Substitutions in an antibody Fv modelled against a TerB family tellurite resistance protein

The target was a TerB family tellurite resistance protein from Maribacter sp.

Target sequence: MENIKEKLHHNLGKLFYAVAMADKKIEVEEITVFKTEIRNRWGDPDVKQNELAVKGHHEIINVFTQLQAITAESDSCFNEFSEFYNEHKNLFSTDIKKRIWNTAQAIALSFAHKNKSELILLAKLKILLEK

Starting Fv, numbered sequentially along each chain: VH: QVQLQQSGPELVRPGVSVKISCKGSGYDFTDNFVHWVKQSHAESLEWIGVINVSNGETNYNQKFKDKATMTVDISSSTAYLELARLTSEDSAIYYCARIDPSINGLIYWGQGTLVTVSS VL: DIVMTQTPKFLLVSAGDKVTITCKASQSILDDVTWYQQKPGQSPKLLIYYAHRRAAGVPDRFTGSGYGTDFTFTISTVQAEDLAVYFCQQYFTGRLTFGGGTKVEIK

The predicted pose of the binder on its target:
């Protein structure tokens, strides 16, 4: 049975893909950066109860990879995350929102060299998370 | 529980097209992607491509782009692989398969559909 | 696309022997390697994912290791039922490529 934490990680994969794909391309070198950032920020390598947390960062990465494989539209993926956020605001503590924001900024810096499309998407995300 | 059921074996003449089905059950809405894999012989697995069952978006291995067409019937969650202008080199077992959201590989496989092209 | 070079192509071993199969990726793929077993007449079965993690129900004798470009799959004490073809596969870009397979036969 799917649980709400798995849905959270799935929708984070959609969000981070949307940020990475905002300028319509992802280079192979950027995939390594993305996977490393998610493991560092959403992984917990040393605690047994973290089998769920380890599974969680793998789910974020796997969703990103599947969306990249079909070249999914950035805006569609962002809107799906936005719908999930609005339906489940109670899941998004201040700490989780900060982690989401910091992760999205790191991805945007790594992929885009601060292009206009990614800055617009970050602004949309900031507005969403403040609601 | 996810299960993938493929259509039965096909015996066809060269130059004909064939359409293989893959019907899923035990759905997980968080993973709507179906992969197609060709096996020409025991030591040969080749990825054909992937289709998003929810909206029909696809990506193909370039080798198969002019041979294979993947489609979906969204209402029944059934994926299809059509192989055009068959030759003896298209004789193979064709699998559909899916990934679990937490796994970087194909954990759910259909039973395979044998396509035999005979003159 | 990322090429997965799998060796050896064929192994003939006795029950109780150790089996070692390697895959080399044409570029770094971190730990994005999966290993499959395919017994005669069956669909492939996923054994190892993320280079070292066993799928549910997979016996302890099956292990995997590696990171970057060089990956190893091991059967510590091979048994008669392990007669199969084994494949590595990468998923790093979402476009899958498979190794050429290793046929393992038991004397």

All structures and changes in binding described here were computed, not measured experimentally.

The first mutant, heavy F33N/V53L/P101N, was predicted to be helpful and became the parent sequence. In CDR-H1, F33 had packed against target Q66 and I70, whereas the smaller, polar N33 hydrogen-bonded to the Q66 backbone. Heavy D31 now reached Q66, and heavy V50 met target A69 and I70. In CDR-H3, N101 kept the proline's backbone hydrogen bond to target N62 but lost its packing on E59. Position 53 made no stable contact before or after. Replacing the bulky ring may have let the Fv sit closer, although no substitution was tested alone.

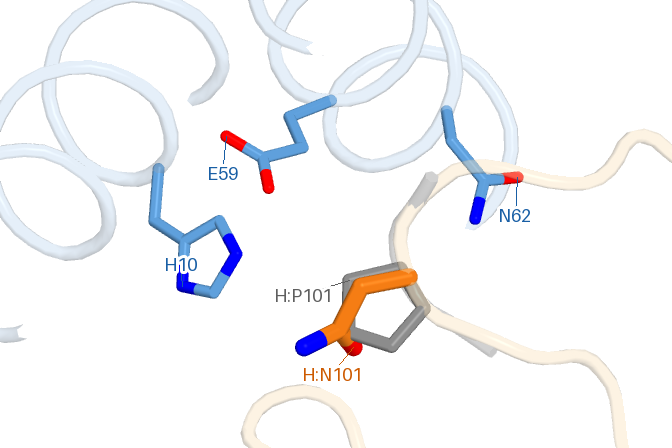
Heavy P101N beside target H10, E59 and N62, with the old side chain in gray, the new one in orange and target residues in blue. Here and below, any dashes link polar atoms that lie close in one sampled model; the text counts only contacts that most of the models share.

Heavy N52I/I103R with light G94T was computed to be strongly unfavorable and was discarded. Heavy N52 had rested on target I70, while heavy I103 only grazed N62 and light G94 grazed T65 and A69. Larger side chains may have crowded these sites, but the mutant could not be placed reliably on the target, leaving the cause unknown.

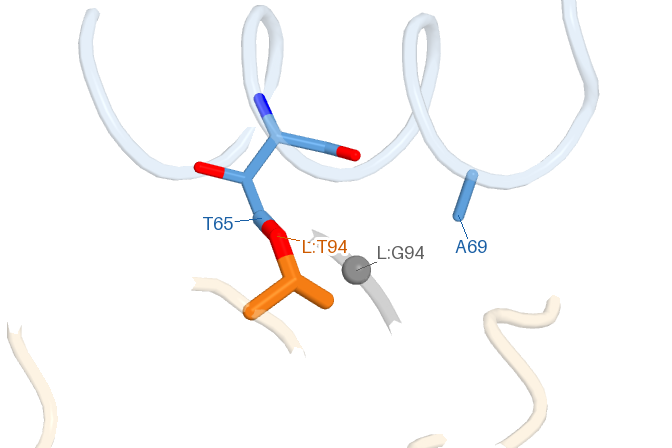
Light G94T with target T65 and A69.

Heavy D31E/N52K with light Y91D was expected to reduce affinity and was not kept. Heavy E31 lost the aspartate's contact with target Q66, and light D91 scarcely reached T65, where the tyrosine had packed. K52 still lay against I70, but packing of heavy V50 on I70 and heavy T30 on H10 disappeared. A new contact between heavy I99 and Q66 apparently did not compensate.

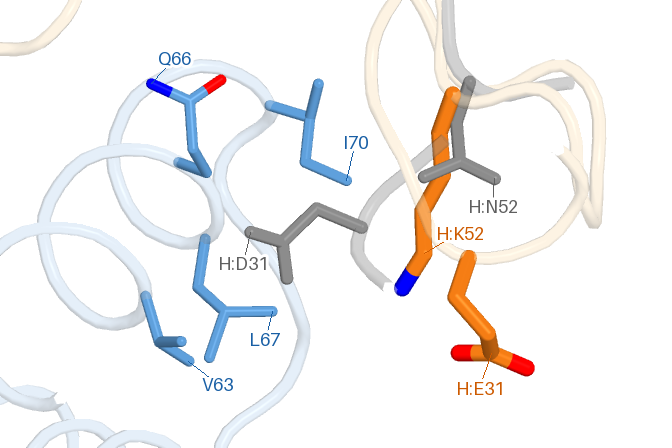
Heavy D31E/N52K near target V63, Q66, L67 and I70.

Heavy N52L/D100E was predicted to be harmful and was rejected. L52 still packed on target I70, and E100 preserved a backbone hydrogen bond to N62. The losses lay elsewhere: heavy D31 and N33 gave up their packing and hydrogen bond, respectively, at Q66, and V50 left I70. Although heavy S102 gained target K55, the substitutions seemed to disturb the fit around Q66.

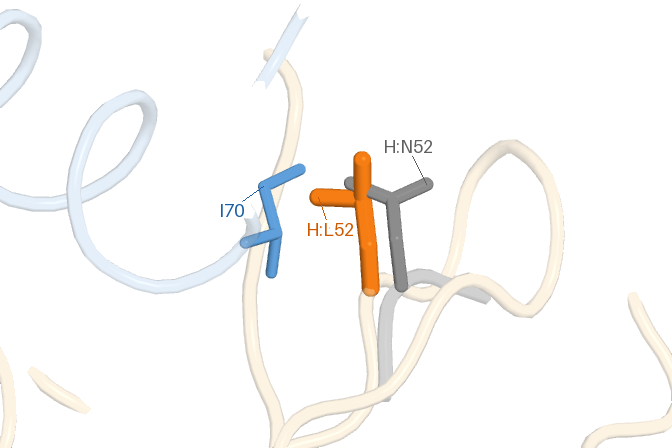
Heavy N52L beside target I70.

Heavy D31N/E57L was expected to enhance affinity and was adopted into the parent sequence. N31 retained the packing on target Q66 and added a hydrogen bond, as suits an amide that can both donate and accept. In CDR-H2, L57 covered target I70 as the glutamate had, but without placing a charge against a hydrophobic side chain. Either substitution could have supplied the gain.

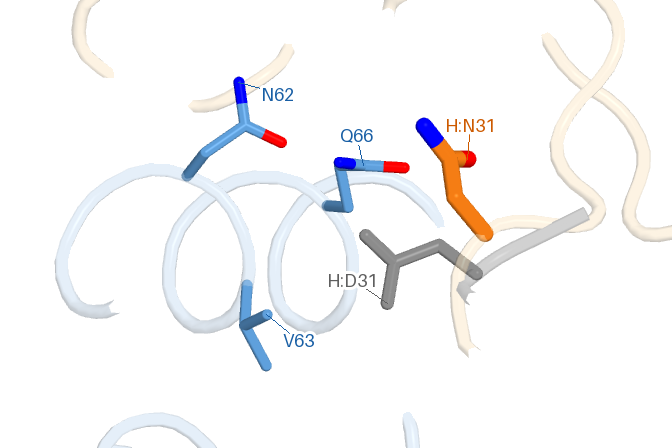
Heavy D31N with target N62, V63 and Q66.

Light D31E/Y50W was predicted to be harmless but no better, so the parent sequence stood. E31 kept the CDR-L1 salt bridge to target R39, packed against it and hydrogen-bonded to H58. In CDR-L2, the larger W50 extended the tyrosine's contact with H58 to I61 and N62. The contacts did not explain why this broader coverage brought no benefit.

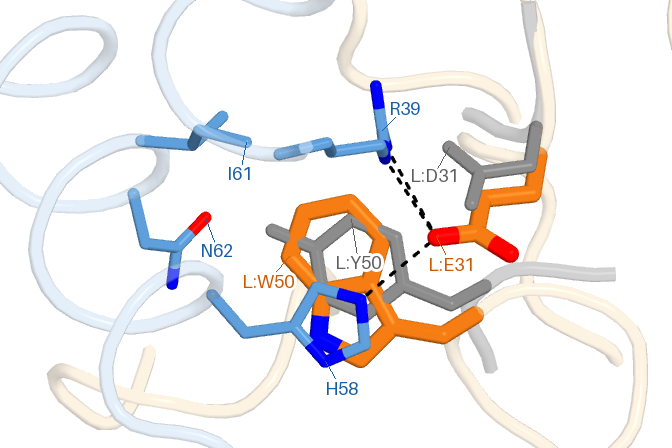
Light D31E/Y50W near target R39, H58, I61 and N62.

Heavy I99L with light D31V/Y91T was computed to be neutral and was set aside. Light V31 could not form the salt bridge to target R39, and T91 largely lost the packing on T65. However, heavy L99 packed on Q66, heavy N33 and H35 replaced N31 as hydrogen-bond partners of its side chain, and heavy N104 bonded to N62. These gains may have offset the losses.

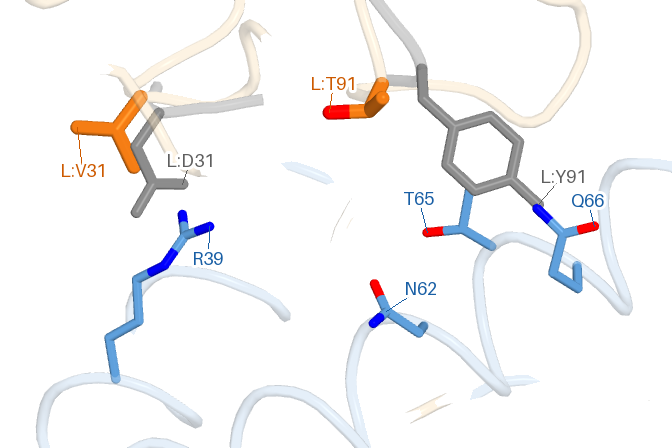
Light D31V/Y91T with target R39, N62, T65 and Q66.

Heavy N33T/D100F was computed to be unfavorable and was dropped. The shorter T33 lost the hydrogen bond to the target Q66 backbone, and F100 lost the backbone bond to N62. Heavy V50 also left A69 and I70, while S102 picked up H58. As with N52L/D100E, the predicted decline accompanied loss of the bond from position 33, suggesting that it helped seat the heavy chain.

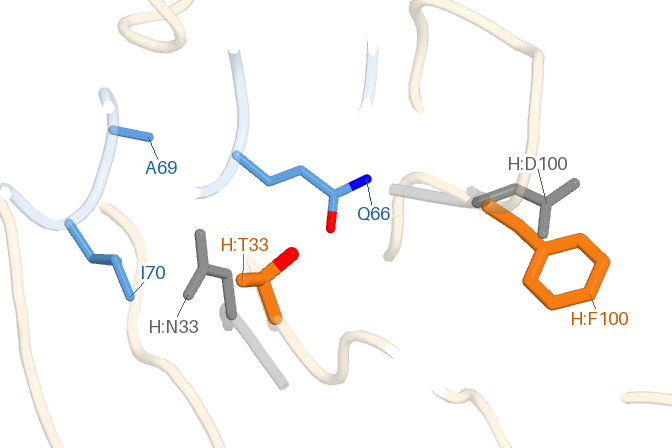
Heavy N33T/D100F near target Q66, A69 and I70.

For heavy I99V with light R53N, affinity was expected to stay about the same, and the parent sequence was retained. V99 packed on target Q66, where I99 had only brushed N62, and heavy D100 and light Y91 also gained contacts with Q66. Light position 53 was marginal to target H58 with either side chain, which may explain why its charge seemed dispensable.

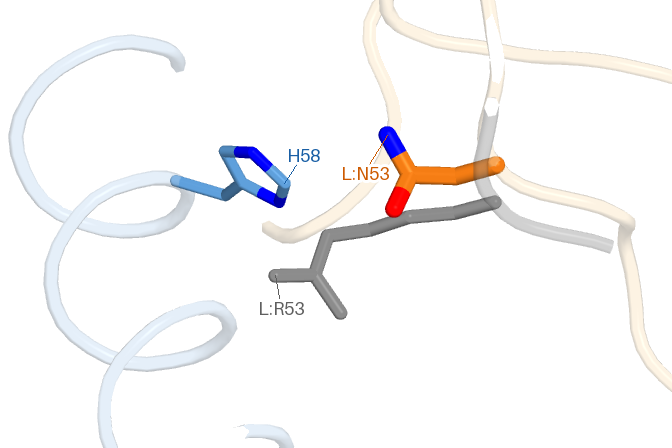
Light R53N beside target H58.

Heavy N59S/S102N/I103F was predicted to have little effect and was not carried forward. The shorter S59 lost the hydrogen bond to the target A69 backbone, and heavy N31 lost its bond to Q66. In exchange, N102 packed on K55 and hydrogen-bonded to H58, which the serine had hardly reached. F103 kept a backbone bond to N62, an interaction that needs no particular side chain.

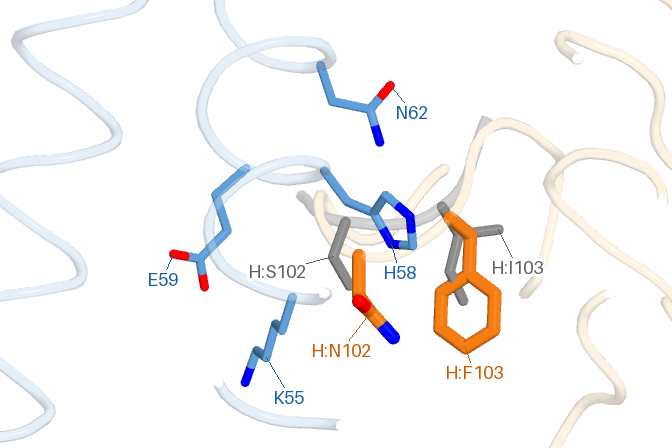
Heavy S102N/I103F with target K55, H58, E59 and N62.

Heavy T58K with light Y50F/Y91F was computed to be favorable and became the parent sequence. Both light substitutions removed a hydroxyl but kept the ring: F50 stayed on target H58, and F91 in CDR-L3 shifted from T65 to Q66. Heavy K58 merely brushed I70, where the threonine had made no stable contact. Heavy N59 added a hydrogen bond to T71 in a target loop, and heavy N33 and H35 bonded to Q66 in place of N31. The benefit may have come from this overall resettling.

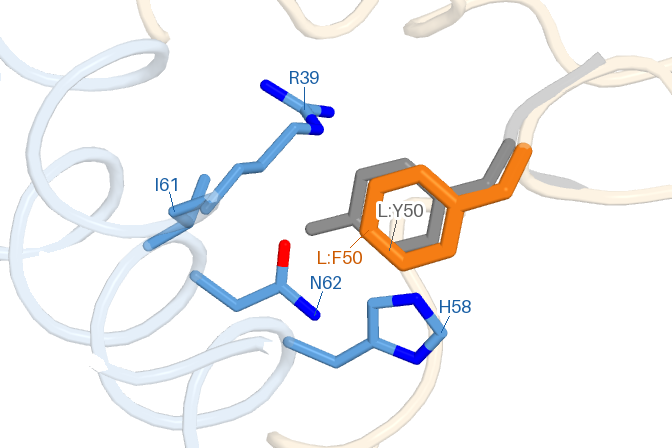
Light Y50F near target R39, H58, I61 and N62.

Heavy N59S with light D32I/F92N was expected to reduce affinity and was rejected. S59 lost the hydrogen bonds to target A69 and T71. Light I32 packed on K35 but gave up the salt bridges to K35 and R39. Light N92 lost the phenylalanine's packing on I31 and K35 and its backbone bond to K35. Because N59S had appeared in a neutral mutant, the light substitutions were the likelier cause, although the T71 bond had not then been at stake.

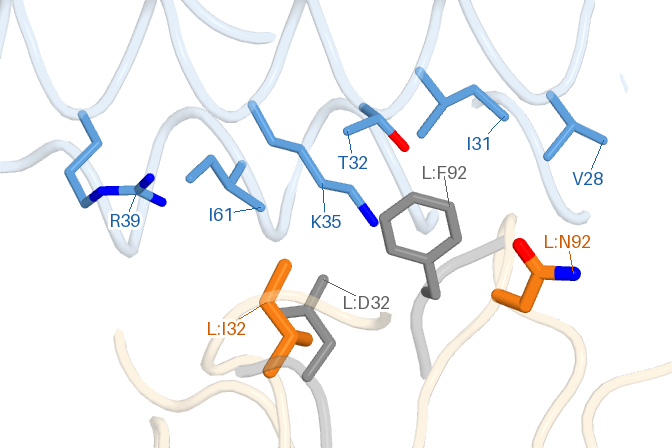
Light D32I/F92N with target V28, I31, T32, K35, R39 and I61.

Heavy N52G/I99L with light R53N was predicted to be harmless, without displacing the parent sequence. The three positions largely withdrew from target I70, Q66 and H58, respectively. The heavy H35 bond to Q66 and the light D32 salt bridge to R39 were also lost, but heavy N33 reached I70, D100 bonded to N62 and N101 packed on E59. Position 52 thus seemed to tolerate shrinking better than bulk.

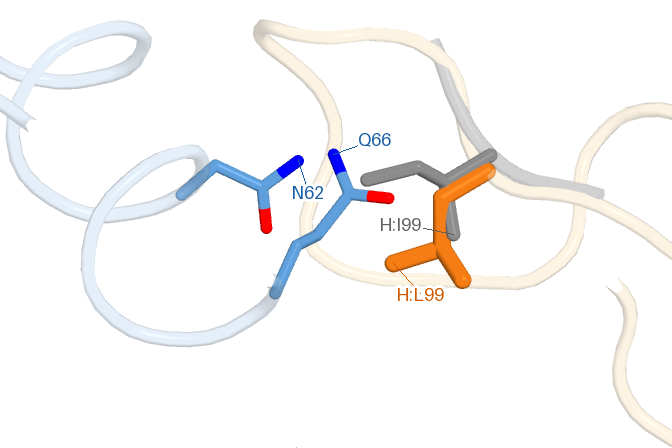
Heavy I99L beside target N62 and Q66.

Heavy N59H with light F50L/F91T was computed to be neutral and was not adopted. H59 lost the hydrogen bonds to target A69 and T71, and T91 lost the packing on Q66. L50 still covered H58, suggesting that a ring was not essential there. Light R95 packed on A69 and bonded to the Q68 and A69 backbones, perhaps standing in for heavy N59.

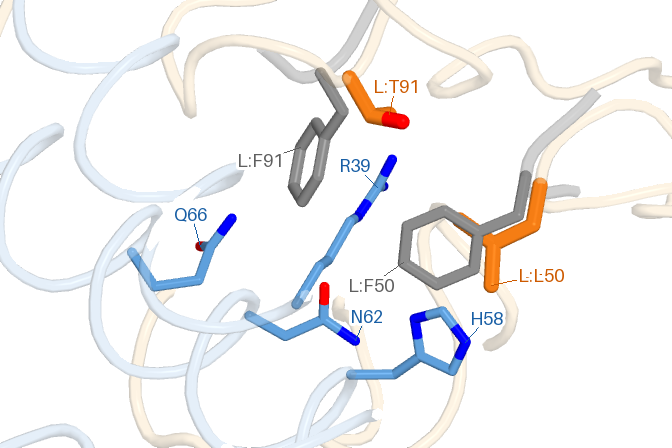
Light F50L/F91T near target R39, H58, N62 and Q66.

Heavy N31L/H35N/I103A was expected to leave affinity essentially unchanged and was not kept. L31 spread from target Q66 onto H10, V63 and L67, a partly hydrophobic patch suited to leucine. However, N35 lost the histidine's hydrogen bond to Q66, and heavy N33 lost its bond to the same side chain, so added packing may have balanced lost polar contacts. Position 103 remained peripheral to N62.

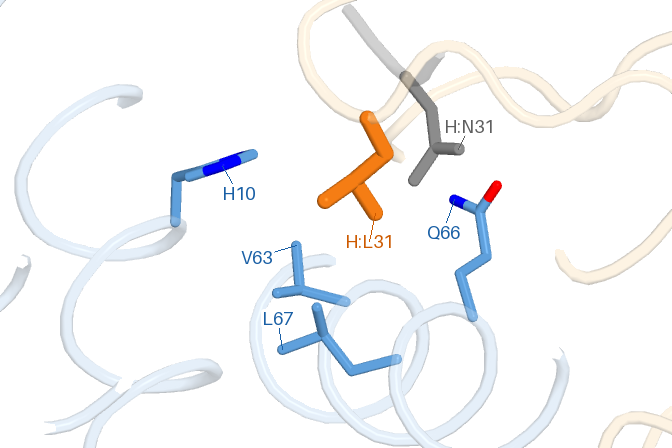
Heavy N31L with target H10, V63, Q66 and L67.

The best design combined heavy D31N/F33N/V53L/E57L/T58K/P101N with light Y50F/Y91F. It was predicted to bind far better than the starting Fv, with a confidently modelled interface.

Final sequence: VH: QVQLQQSGPELVRPGVSVKISCKGSGYDFTNNNVHWVKQSHAESLEWIGVINLSNGLKNYNQKFKDKATMTVDISSSTAYLELARLTSEDSAIYYCARIDNSINGLIYWGQGTLVTVSS VL: DIVMTQTPKFLLVSAGDKVTITCKASQSILDDVTWYQQKPGQSPKLLIYFAHRRAAGVPDRFTGSGYGTDFTFTISTVQAEDLAVYFCQQFFTGRLTFGGGTKVEIK

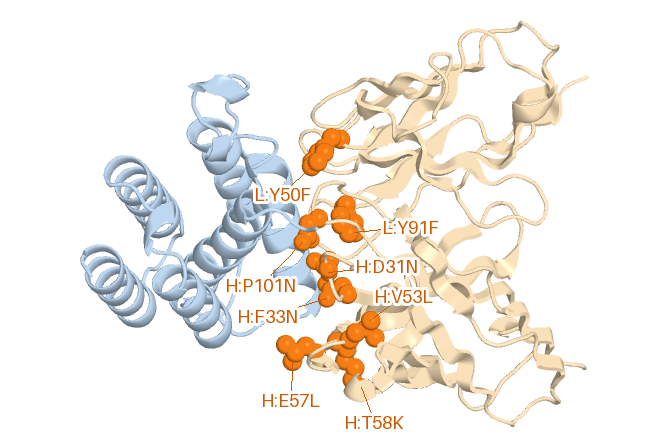
The final complex, with the target in pale blue, the Fv in pale orange and side chains that differ from the start as orange spheres.

Overall, the predictions favored an interface centered on the target helix bearing Q66. That residue was best served by hydrogen bonds from heavy N33 and H35, with packing from heavy N31, heavy I99 and light F91. Target A69 and I70 suited aliphatic side chains at heavy 50 and 57, while heavy N59 bonded to A69 and T71, and heavy N101 to H10 and N62. On the light chain, the predictions favored a hydrophobic residue at 50 against target H58, acidic residues at 31 and especially 32 facing R39 and K35, and F92 against I31 and K35. With the caveat that substitutions were always tested in groups, they argued against enlarging heavy 52, replacing heavy N33 or D100, and removing the light D32 charge together with the F92 ring. Additional contacts alone did not ensure a predicted gain.